Mutating a nanobody against Corynebacterium chorismate lyase

The starting design is a 126-residue nanobody that sits against chorismate lyase from Corynebacterium, mainly through CDR2 and CDR3. Every structure and binding outcome described here is predicted by computation rather than measured.

Target sequence: MTTALHPATHPELSLSGLLPRLVRQRWTTNTGLSDDGFCDSVATLPLSQNWSMTLRCTTSDGGINVSQRGLDELGVSIQHAWDFAAINLAEASRSEYGTQFWMRPASAVLGPGCPDGVQVATSRYPISSWLAHPRAFLLLDDHLHTILAAERLVYLVPDPATVIALAGVGHQEATAWAQRAQETRPRHRVQLSSVPLLLVQGFPQDYCLNT

Starting nanobody: QVQLQESGGGLVQAGGSLRLSCAASGNIDSIAVMGWYRQAPGKERELVASISSGGRTKYADSVKGRFTISRDNAKNTVYLQMNSLKPEDTAVYYCAAIPWRFVGIGGNREKRWGYWGQGTQVTVSS

Backbone model:
């Protein structure tokens, strides 16, 4: 059987290659259109008012965005693909102790005088992907509560590769440190959030006083 | 490579106090969290207290108000001060640590602790 490579599908597209990506809702509305503008748009699942998940598939050349046509080719719904992506995310760093992370004090990124906190990273993919599925985000959050011995955490995500968790801060302080985190973002990286985030029932939400 | 050595266990009457010590040696700069677990006969290990590198502490509900974890950075030692001891506190107490770089998540929270001491017995008589 001969299937010509369609512009929206890649020969390496597979369920085992799927990973979730955290994006702002506004991003998918303004920049998610494909070159042909319609059904080849990146498959997107809303997570909260300001945040969505899109799927990427790892390939030998790096990775590709997954369109709705790509999901049809795989024969799965976006919800099933999302769950596969979360499993793949965990497996990419598997060790005898579970999923492996790199951590350092938040002061290494934010400078001296910052609140107690940690920066988390992985070696294989943007760490912010862990916020794009409730199973992954809840596991990460529980671990970071242990690391920080904290009742509650606030997340700063200035770019996809940088996740900082702060302990013991309220909204005004967290907002100031979220701006500071943007100031430290490498210029070549895409901006993700300039406001602090909270985990709410497994999902990332902007930390807002009136919500 | 981190080694943890507990001391200070023993026999004490109910209502009494003990202070456990855990001395860390080796690559101690690699430690993010230190803490104490305990295991009573026939039961699973449970987290008793932890202290972060920034000095924040966390306690099991069953010991809150009675136990205090603290750190002496000059000696690379973590202490567990146990006051108002009860027979239910009888257990082997283990010092444990979580490293900065080699951190696991998932399944059993106990598996996130990459370093463990050999344990010290605490027995509280009624």
């Amino acid at each position: 059987m001969t299937t010509a490579l369609h512009p929206a599908t890649h020969p390496e597209l597979s369920l085992s290659g799927l990973l979730p990506r955290l994006v702002r809702q506004r991003w998918t509305t303004n920049t998610g259109l494909s070159d042909d503008g319609f059904c080849d748009s990146v498959a997107t699942l809303p997570l909260s008012q300001n945040w969505s998940m899109t799927l990427r598939c790892t390939t030998s050349d790096g990775g590709i965005n997954v369109s709705q046509r790509g999901l049809d080719e795989l024969g799965v719904s976006i919800q099933h693909a999302w769950d596969f992506a979360a499993i793949n995310l965990a497996e990419a760093s598997r060790s005898e102790y579970g999923t492996q992370f790199w951590m350092r004090p938040a002061s290494a990124v934010l400078g001296p005088g910052c609140p107690d906190g940690v920066q988390v990273a992985t070696s294989r993919y943007p760490i912010s992907s862990w916020l794009a599925h409730p199973r992954a985000f809840l596991l990460l959050d529980d671990h970071l509560h242990t690391i920080l011995a904290a009742e509650r955490l606030v997340y700063l995500v200035p770019d996809p590769a940088t996740v900082i968790a702060l302990a013991g801060v309220g909204h005004q302080e967290a907002t100031a440190w979220a701006q500071r985190a943007q100031e430290t973002r490498p210029r070549h990286r895409v901006q993700l959030s300039s406001v602090p985030l909270l985990l709410v029932q497994g999902f990332p939400q902007d930390y807002c006083l009136n919500t | 490579q981190v080694q943890l050595q507990e001391s200070g266990g023993g026999l004490v009457q109910a209502g009494g106090s003990l202070r456990l010590s855990c001395a860390a040696s080796g690559n101690i700069d690699s430690i993010a969290v230190m803490g104490w677990y305990r295991q009573a006969p026939g039961k699973e290990r449970e987290l008793v207290a932890s202290i972060s590198s920034g000095g924040r502490t966390k306690y099991a509900d069953s010991v809150k108000g009675r136990f205090t974890i603290s750190r002496d950075n000059a000696k690379n030692t973590v202490y567990l001060q146990m006051n108002s001891l009860k027979p239910e506190d009888t257990a082997v107490y283990y010092c444990a640590a979580i490293p900065w770089r080699f951190v696991g998540i998932g399944g059993n929270r106990e598996k996130r602790w990459g370093y463990w001491g050999q344990g010290t017995q605490v027995t509280v008589s009624s």

Numbering runs sequentially along each chain, not by an antibody scheme, and mutations are always in the binder. In CDR3, binder Trp100, Val103 and Ile105 form backbone hydrogen bonds with target Met103, Phe101 and Thr99, respectively. Binder Arg109 and Arg112 make salt bridges to Asp142 on a target helix, whose Ile147 meets binder Val33 and Ile98. CDR2 rests on target Leu148, Ala149 and Ala167. Each step mutates the template, meaning the best design so far.

Step 1. Problem: What does Trp100Val do? Solution: The variant is far less likely to bind, by the model. The tryptophan lies against target Met103, Arg104, Pro105 and Val118, and with valine no reliable binding arrangement emerges. Valine is probably too small to cover this strand surface.

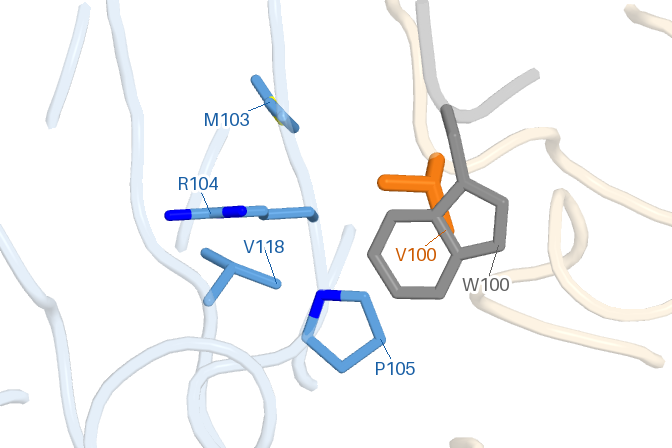
Trp100Val, with the old side chain gray, the new one orange, and target Met103, Arg104, Pro105 and Val118 blue. In every panel, a dashed line is a polar contact in that particular model; the discussion ignores those that don't recur across predictions.

Step 2. Problem: How do Ser52Lys and Arg112Asn fare together? Solution: They underperform badly in silico, leaving the nanobody's placement uncertain. Lysine may crowd target Leu148, where the small serine fits, and asparagine cannot reproduce arginine's salt bridge to target Asp142. Either mutation could be responsible.

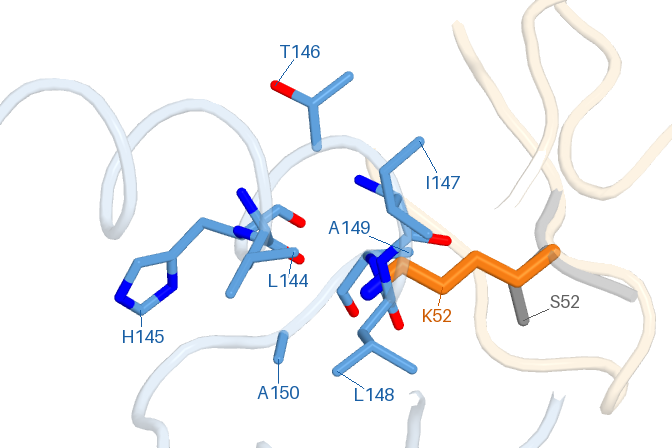
Ser52Lys overlaid on the earlier pose, beside target Leu144 through Ala150.

Step 3. Problem: What follows from Ser50Tyr with Arg109His? Solution: The pair is predicted to bind more tightly, and both mutations enter the template. Serine only grazes target Ala149, whereas tyrosine lies against both it and target Thr146. Histidine gives up the salt bridge to target Asp142. New hydrogen bonds link binder Phe102 to target Phe101, backbone to backbone, and binder Arg112 to target Thr146. The tyrosine ring plausibly fills a gap, though this step cannot divide the credit.

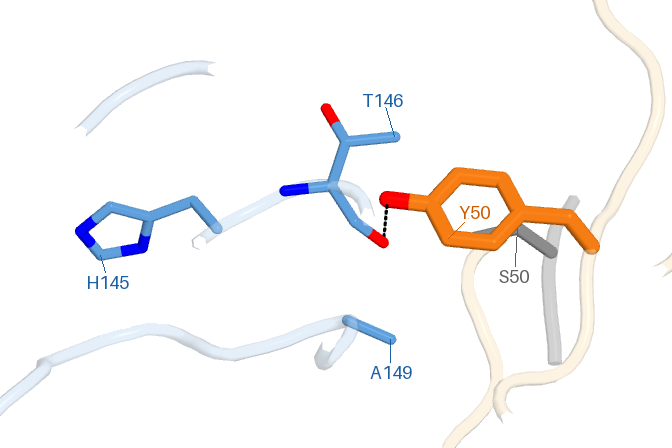
Ser50Tyr beside target His145, Thr146 and Ala149.

Step 4. Problem: What about Ser52Phe with Arg56Leu? Solution: This is predicted to be strongly deleterious, and no dependable complex forms. In the template, binder Arg56 makes a salt bridge to target Asp116 and leans on target Leu148, Ala149 and Ala167. Leucine lacks that charge and reach, while phenylalanine may be too bulky for the serine's place.

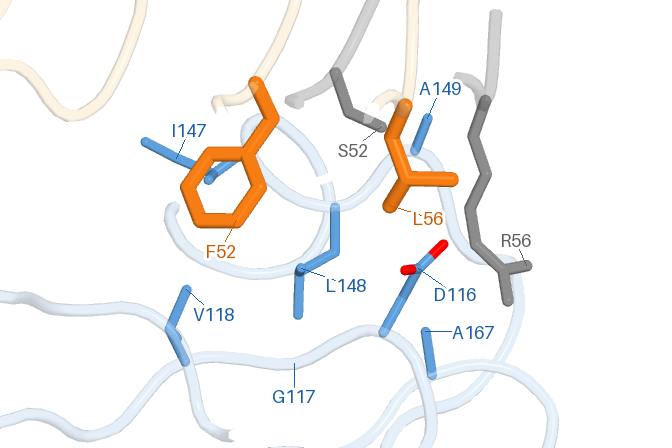
Arg56Leu and Ser52Phe near target Asp116, Leu148, Ala149 and Ala167.

Step 5. Problem: How does the template respond to Ser52Glu and Gly54Lys? Solution: By the model, binding becomes much less likely, with no trustworthy placement. Binder Ser52 contacts target Leu148, and binder Gly54 skims target Asp116. Long, charged side chains may not fit so close to the target, but their separate effects are unknown.

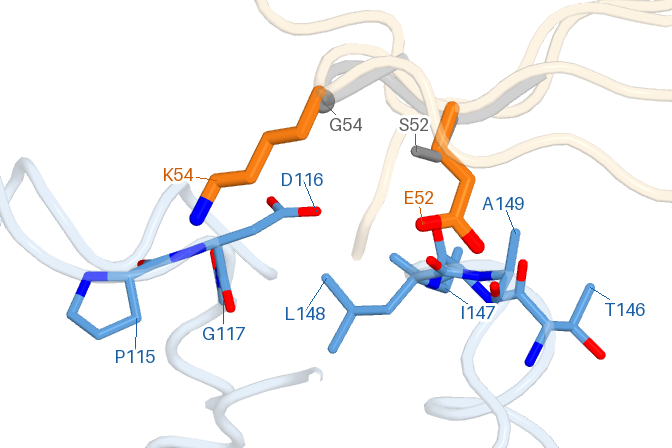
Ser52Glu and Gly54Lys overlaid on the earlier pose, near target Asp116 and Leu148.

Step 6. Problem: What is the effect of Phe102Asp? Solution: It is predicted to be roughly neutral, so the template stays. Aspartate keeps the backbone hydrogen bond to target Phe101 and exchanges packing against target Gln100 for a hydrogen bond to target His143. The polar contact may offset the missing ring.

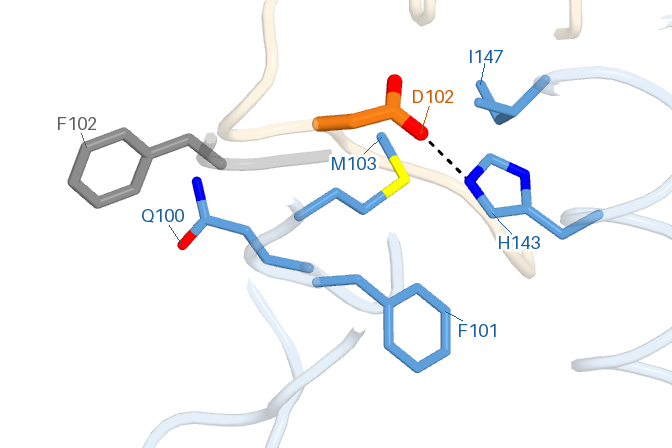
Phe102Asp among target Gln100, Phe101 and His143.

Step 7. Problem: How do Tyr50Arg and Ile105Leu perform? Solution: The variant is predicted to bind much more weakly. Arginine hydrogen-bonds to the backbone of target Thr146, but neither it nor binder Lys58 now rests on target Ala149. Leucine trades target Leu139 for Trp130 and gains a backbone bond to target Thr99, while binder Phe102 loses its bond to target Phe101. The losses apparently outweigh the gains, with neither mutation singled out.

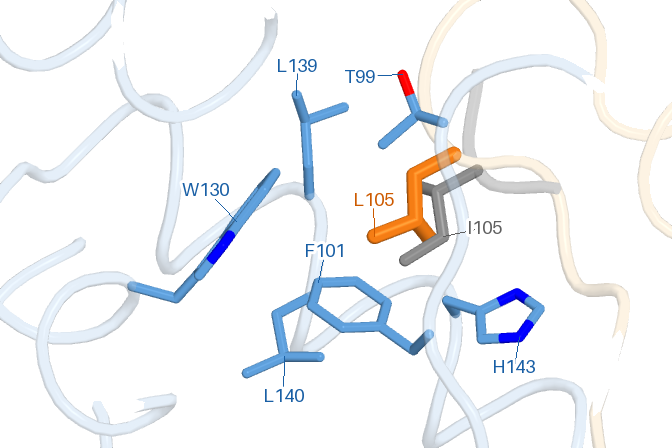
Ile105Leu among target Thr99, Phe101, Trp130, Leu139 and His143.

Step 8. Problem: What happens with Arg56Ser plus Lys58Asn? Solution: In silico, the pair underperforms severely, and its position on the target is unresolved. The template's Arg56 and Lys58 form salt bridges with target Asp116 and Glu151, respectively. Shorter, neutral replacements probably sacrifice both charge pairing and packing around target Ala149.

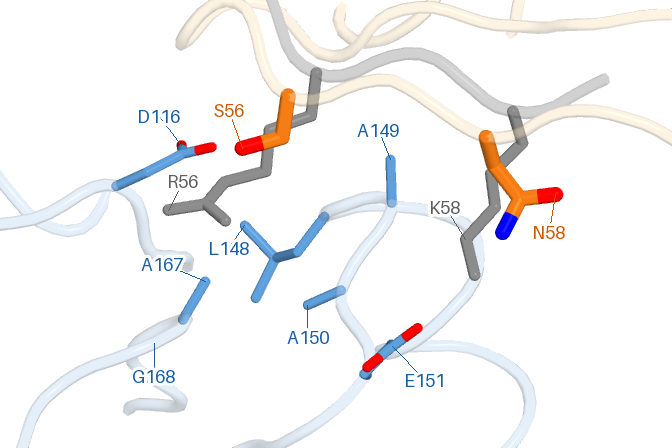
Arg56Ser and Lys58Asn near target Asp116, Ala149 and Glu151.

Step 9. Problem: What does Arg101Ala do? Solution: It is predicted to be beneficial and joins the template. Arginine lies against target Trp102, which alanine merely brushes. Neighbouring contacts shift: binder Phe102 gains a backbone bond to target Gln100 and packing against target Leu139, and binder Val103 reaches target Gly98, although binder Ile105 leaves target Phe101 and His143. A small side chain may let CDR3 settle more favorably.

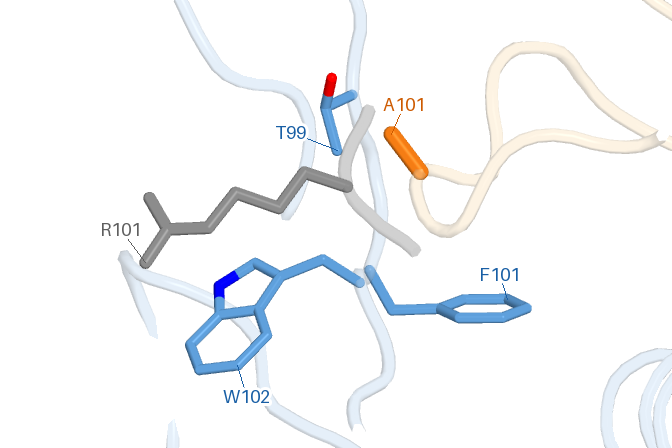
Arg101Ala beside target Thr99, Phe101 and Trp102.

Step 10. Problem: How does Ala101Ile compare? Solution: The variant is predicted to bind more weakly. Isoleucine makes only glancing contact with target Phe101 and Trp102, and binder Phe102 loses target Leu139. As with arginine, extra bulk here seems to hinder the neighbouring ring's fit.

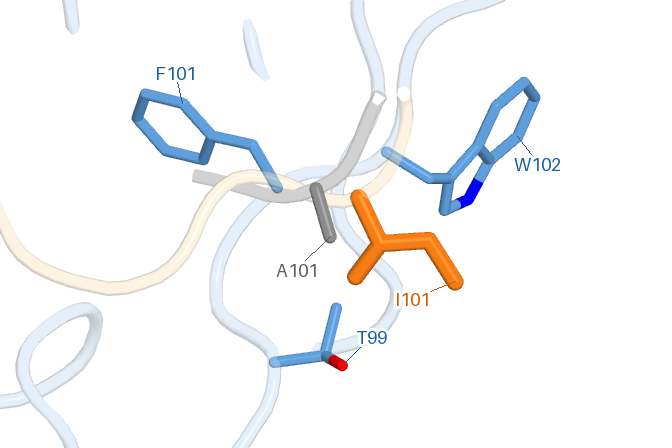
Ala101Ile beside target Thr99, Phe101 and Trp102.

Step 11. Problem: What comes of Tyr50Ser with Phe102Pro? Solution: The model finds binding far less likely and offers no convincing complex. Serine removes the ring covering target Thr146 and Ala149. Proline lacks an amide hydrogen and restricts the backbone, so it could disrupt pairing with target Gln100 and Phe101. This step cannot separate the two effects.

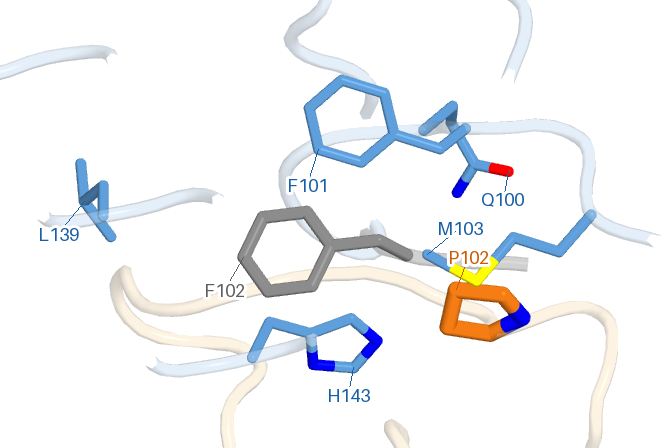
Phe102Pro among target Gln100, Phe101, Leu139 and His143.

Step 12. Problem: What is the effect of Gly104Ala? Solution: It is predicted to be highly deleterious. Glycine lightly touches target Arg94, Gly98 and Gln100, while alanine presses against target Tyr97. Binder Val103 and Ile105 gain contacts, but binder Phe102 loses its backbone bond to target Gln100 and its packing against target Phe101 and Leu139. The loop may need glycine's flexibility or small size.

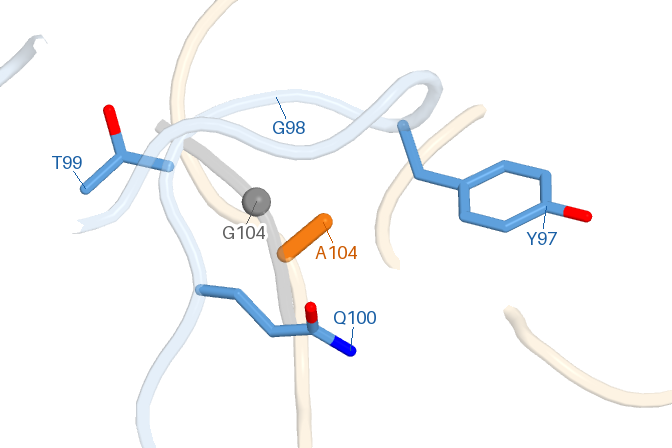
Gly104Ala near target Tyr97 through Gln100, with the old binder overlaid on the new pose.

Step 13. Problem: How does Trp100Asp fare? Solution: It underperforms drastically in silico and cannot be placed reliably. A small, charged group replaces the broad ring spanning target Met103, Arg104, Pro105 and Val118. Together with the valine result, this suggests that the patch needs a large nonpolar surface.

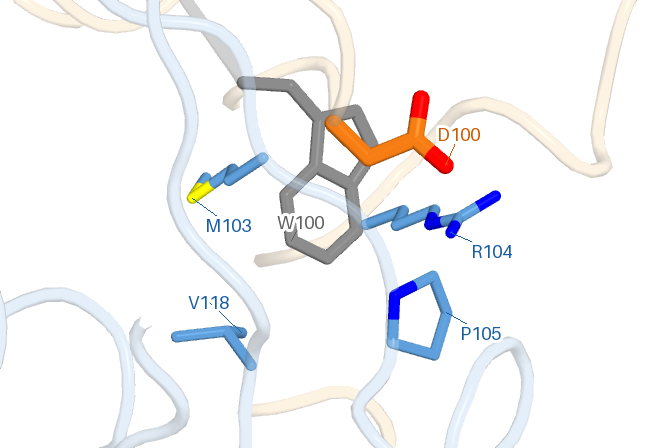
Trp100Asp against target Met103, Arg104, Pro105 and Val118.

Step 14. Problem: What does Tyr50Ser do alone? Solution: The nanobody is predicted to bind far more weakly. Tyrosine covers target Thr146 and Ala149 and hydrogen-bonds to the former's backbone, whereas serine scarcely reaches the latter. Binder Ile105 regains contacts, but binder Phe102 and Val103 lose those acquired in step 9. This isolates tyrosine's value in the current template and suggests that it also helps position CDR3.

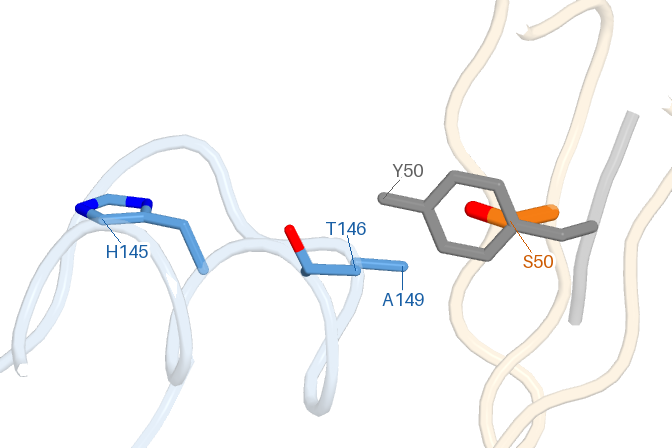
Tyr50Ser beside target His145, Thr146 and Ala149.

Step 15. Problem: What follows from Phe102Leu? Solution: A strongly deleterious effect is predicted. Leucine still meets target Gln100 but loses both backbone hydrogen bonds and the packing against target Phe101, Leu139 and His143. Binder Val103 and Ile105 pick up some contacts, apparently too little to compensate. Aspartate is tolerated in the earlier template, so the ring may matter chiefly once Arg101Ala has extended its contacts.

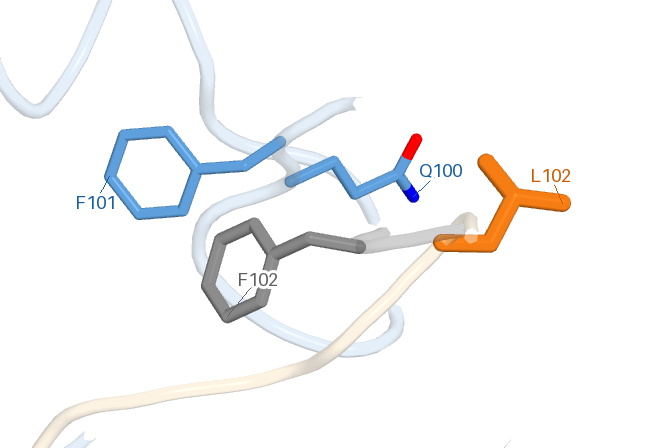
Phe102Leu near target Gln100 and Phe101, with the old binder overlaid on the new pose.

Step 16. Problem: How does Arg56Tyr perform? Solution: The variant is much less likely to bind, by the model, and has no well-defined placement. In this template, arginine hydrogen-bonds to the backbone of target Leu148 and Ala149 and rests on target Ala167. A rigid tyrosine ring probably cannot reproduce those bonds.

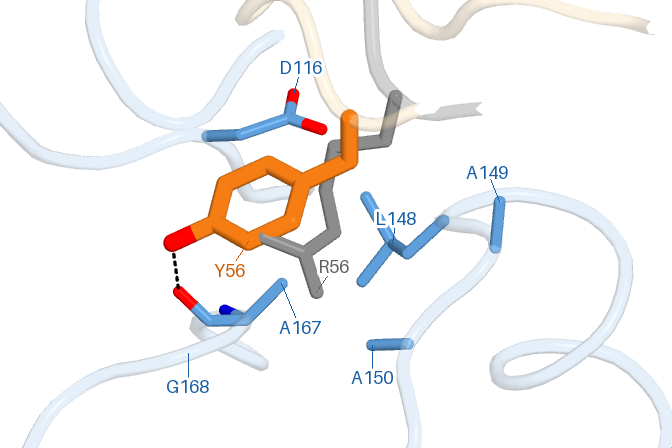
Arg56Tyr near target Asp116, Leu148, Ala149 and Ala167.

The best design overall carries Ser50Tyr, Arg101Ala and Arg109His, and it far outperforms the starting nanobody in silico, with a confidently predicted interface.

Final nanobody: QVQLQESGGGLVQAGGSLRLSCAASGNIDSIAVMGWYRQAPGKERELVAYISSGGRTKYADSVKGRFTISRDNAKNTVYLQMNSLKPEDTAVYYCAAIPWAFVGIGGNHEKRWGYWGQGTQVTVSS

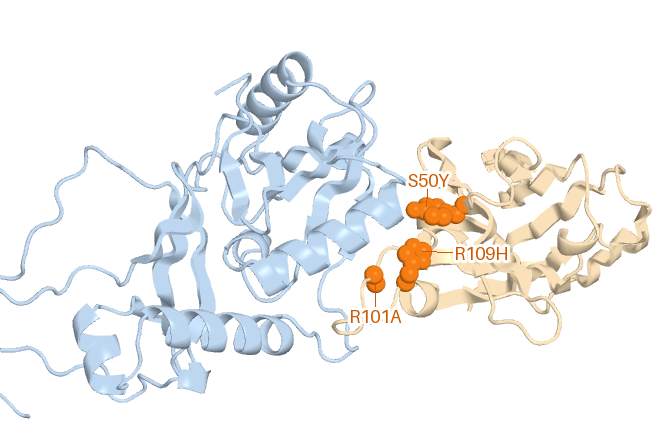
The final complex, with the target pale blue, the binder pale orange and the mutated side chains as orange spheres.

Against this target, the predictions favor three aromatic anchors in the binder: Tyr50 on target Thr146 and Ala149, Trp100 across the strand surface around target Met103, and Phe102 against target Leu139 and His143, its backbone paired with target Gln100 and Phe101. They also favor small residues nearby in CDR3, alanine at 101 and glycine at 104, and a long hydrogen-bond donor, arginine, at binder position 56.

Binder Val33 and Ile98 supply nonpolar contact with target Ile147 but are untested. Binder Ser52, Lys58 and Arg112, the last paired with target Asp142, seem worth keeping, although they change only in double mutations. The predictions argue against shrinking the aromatic anchors of the final design, enlarging the small CDR3 residues or removing CDR2's positive charges.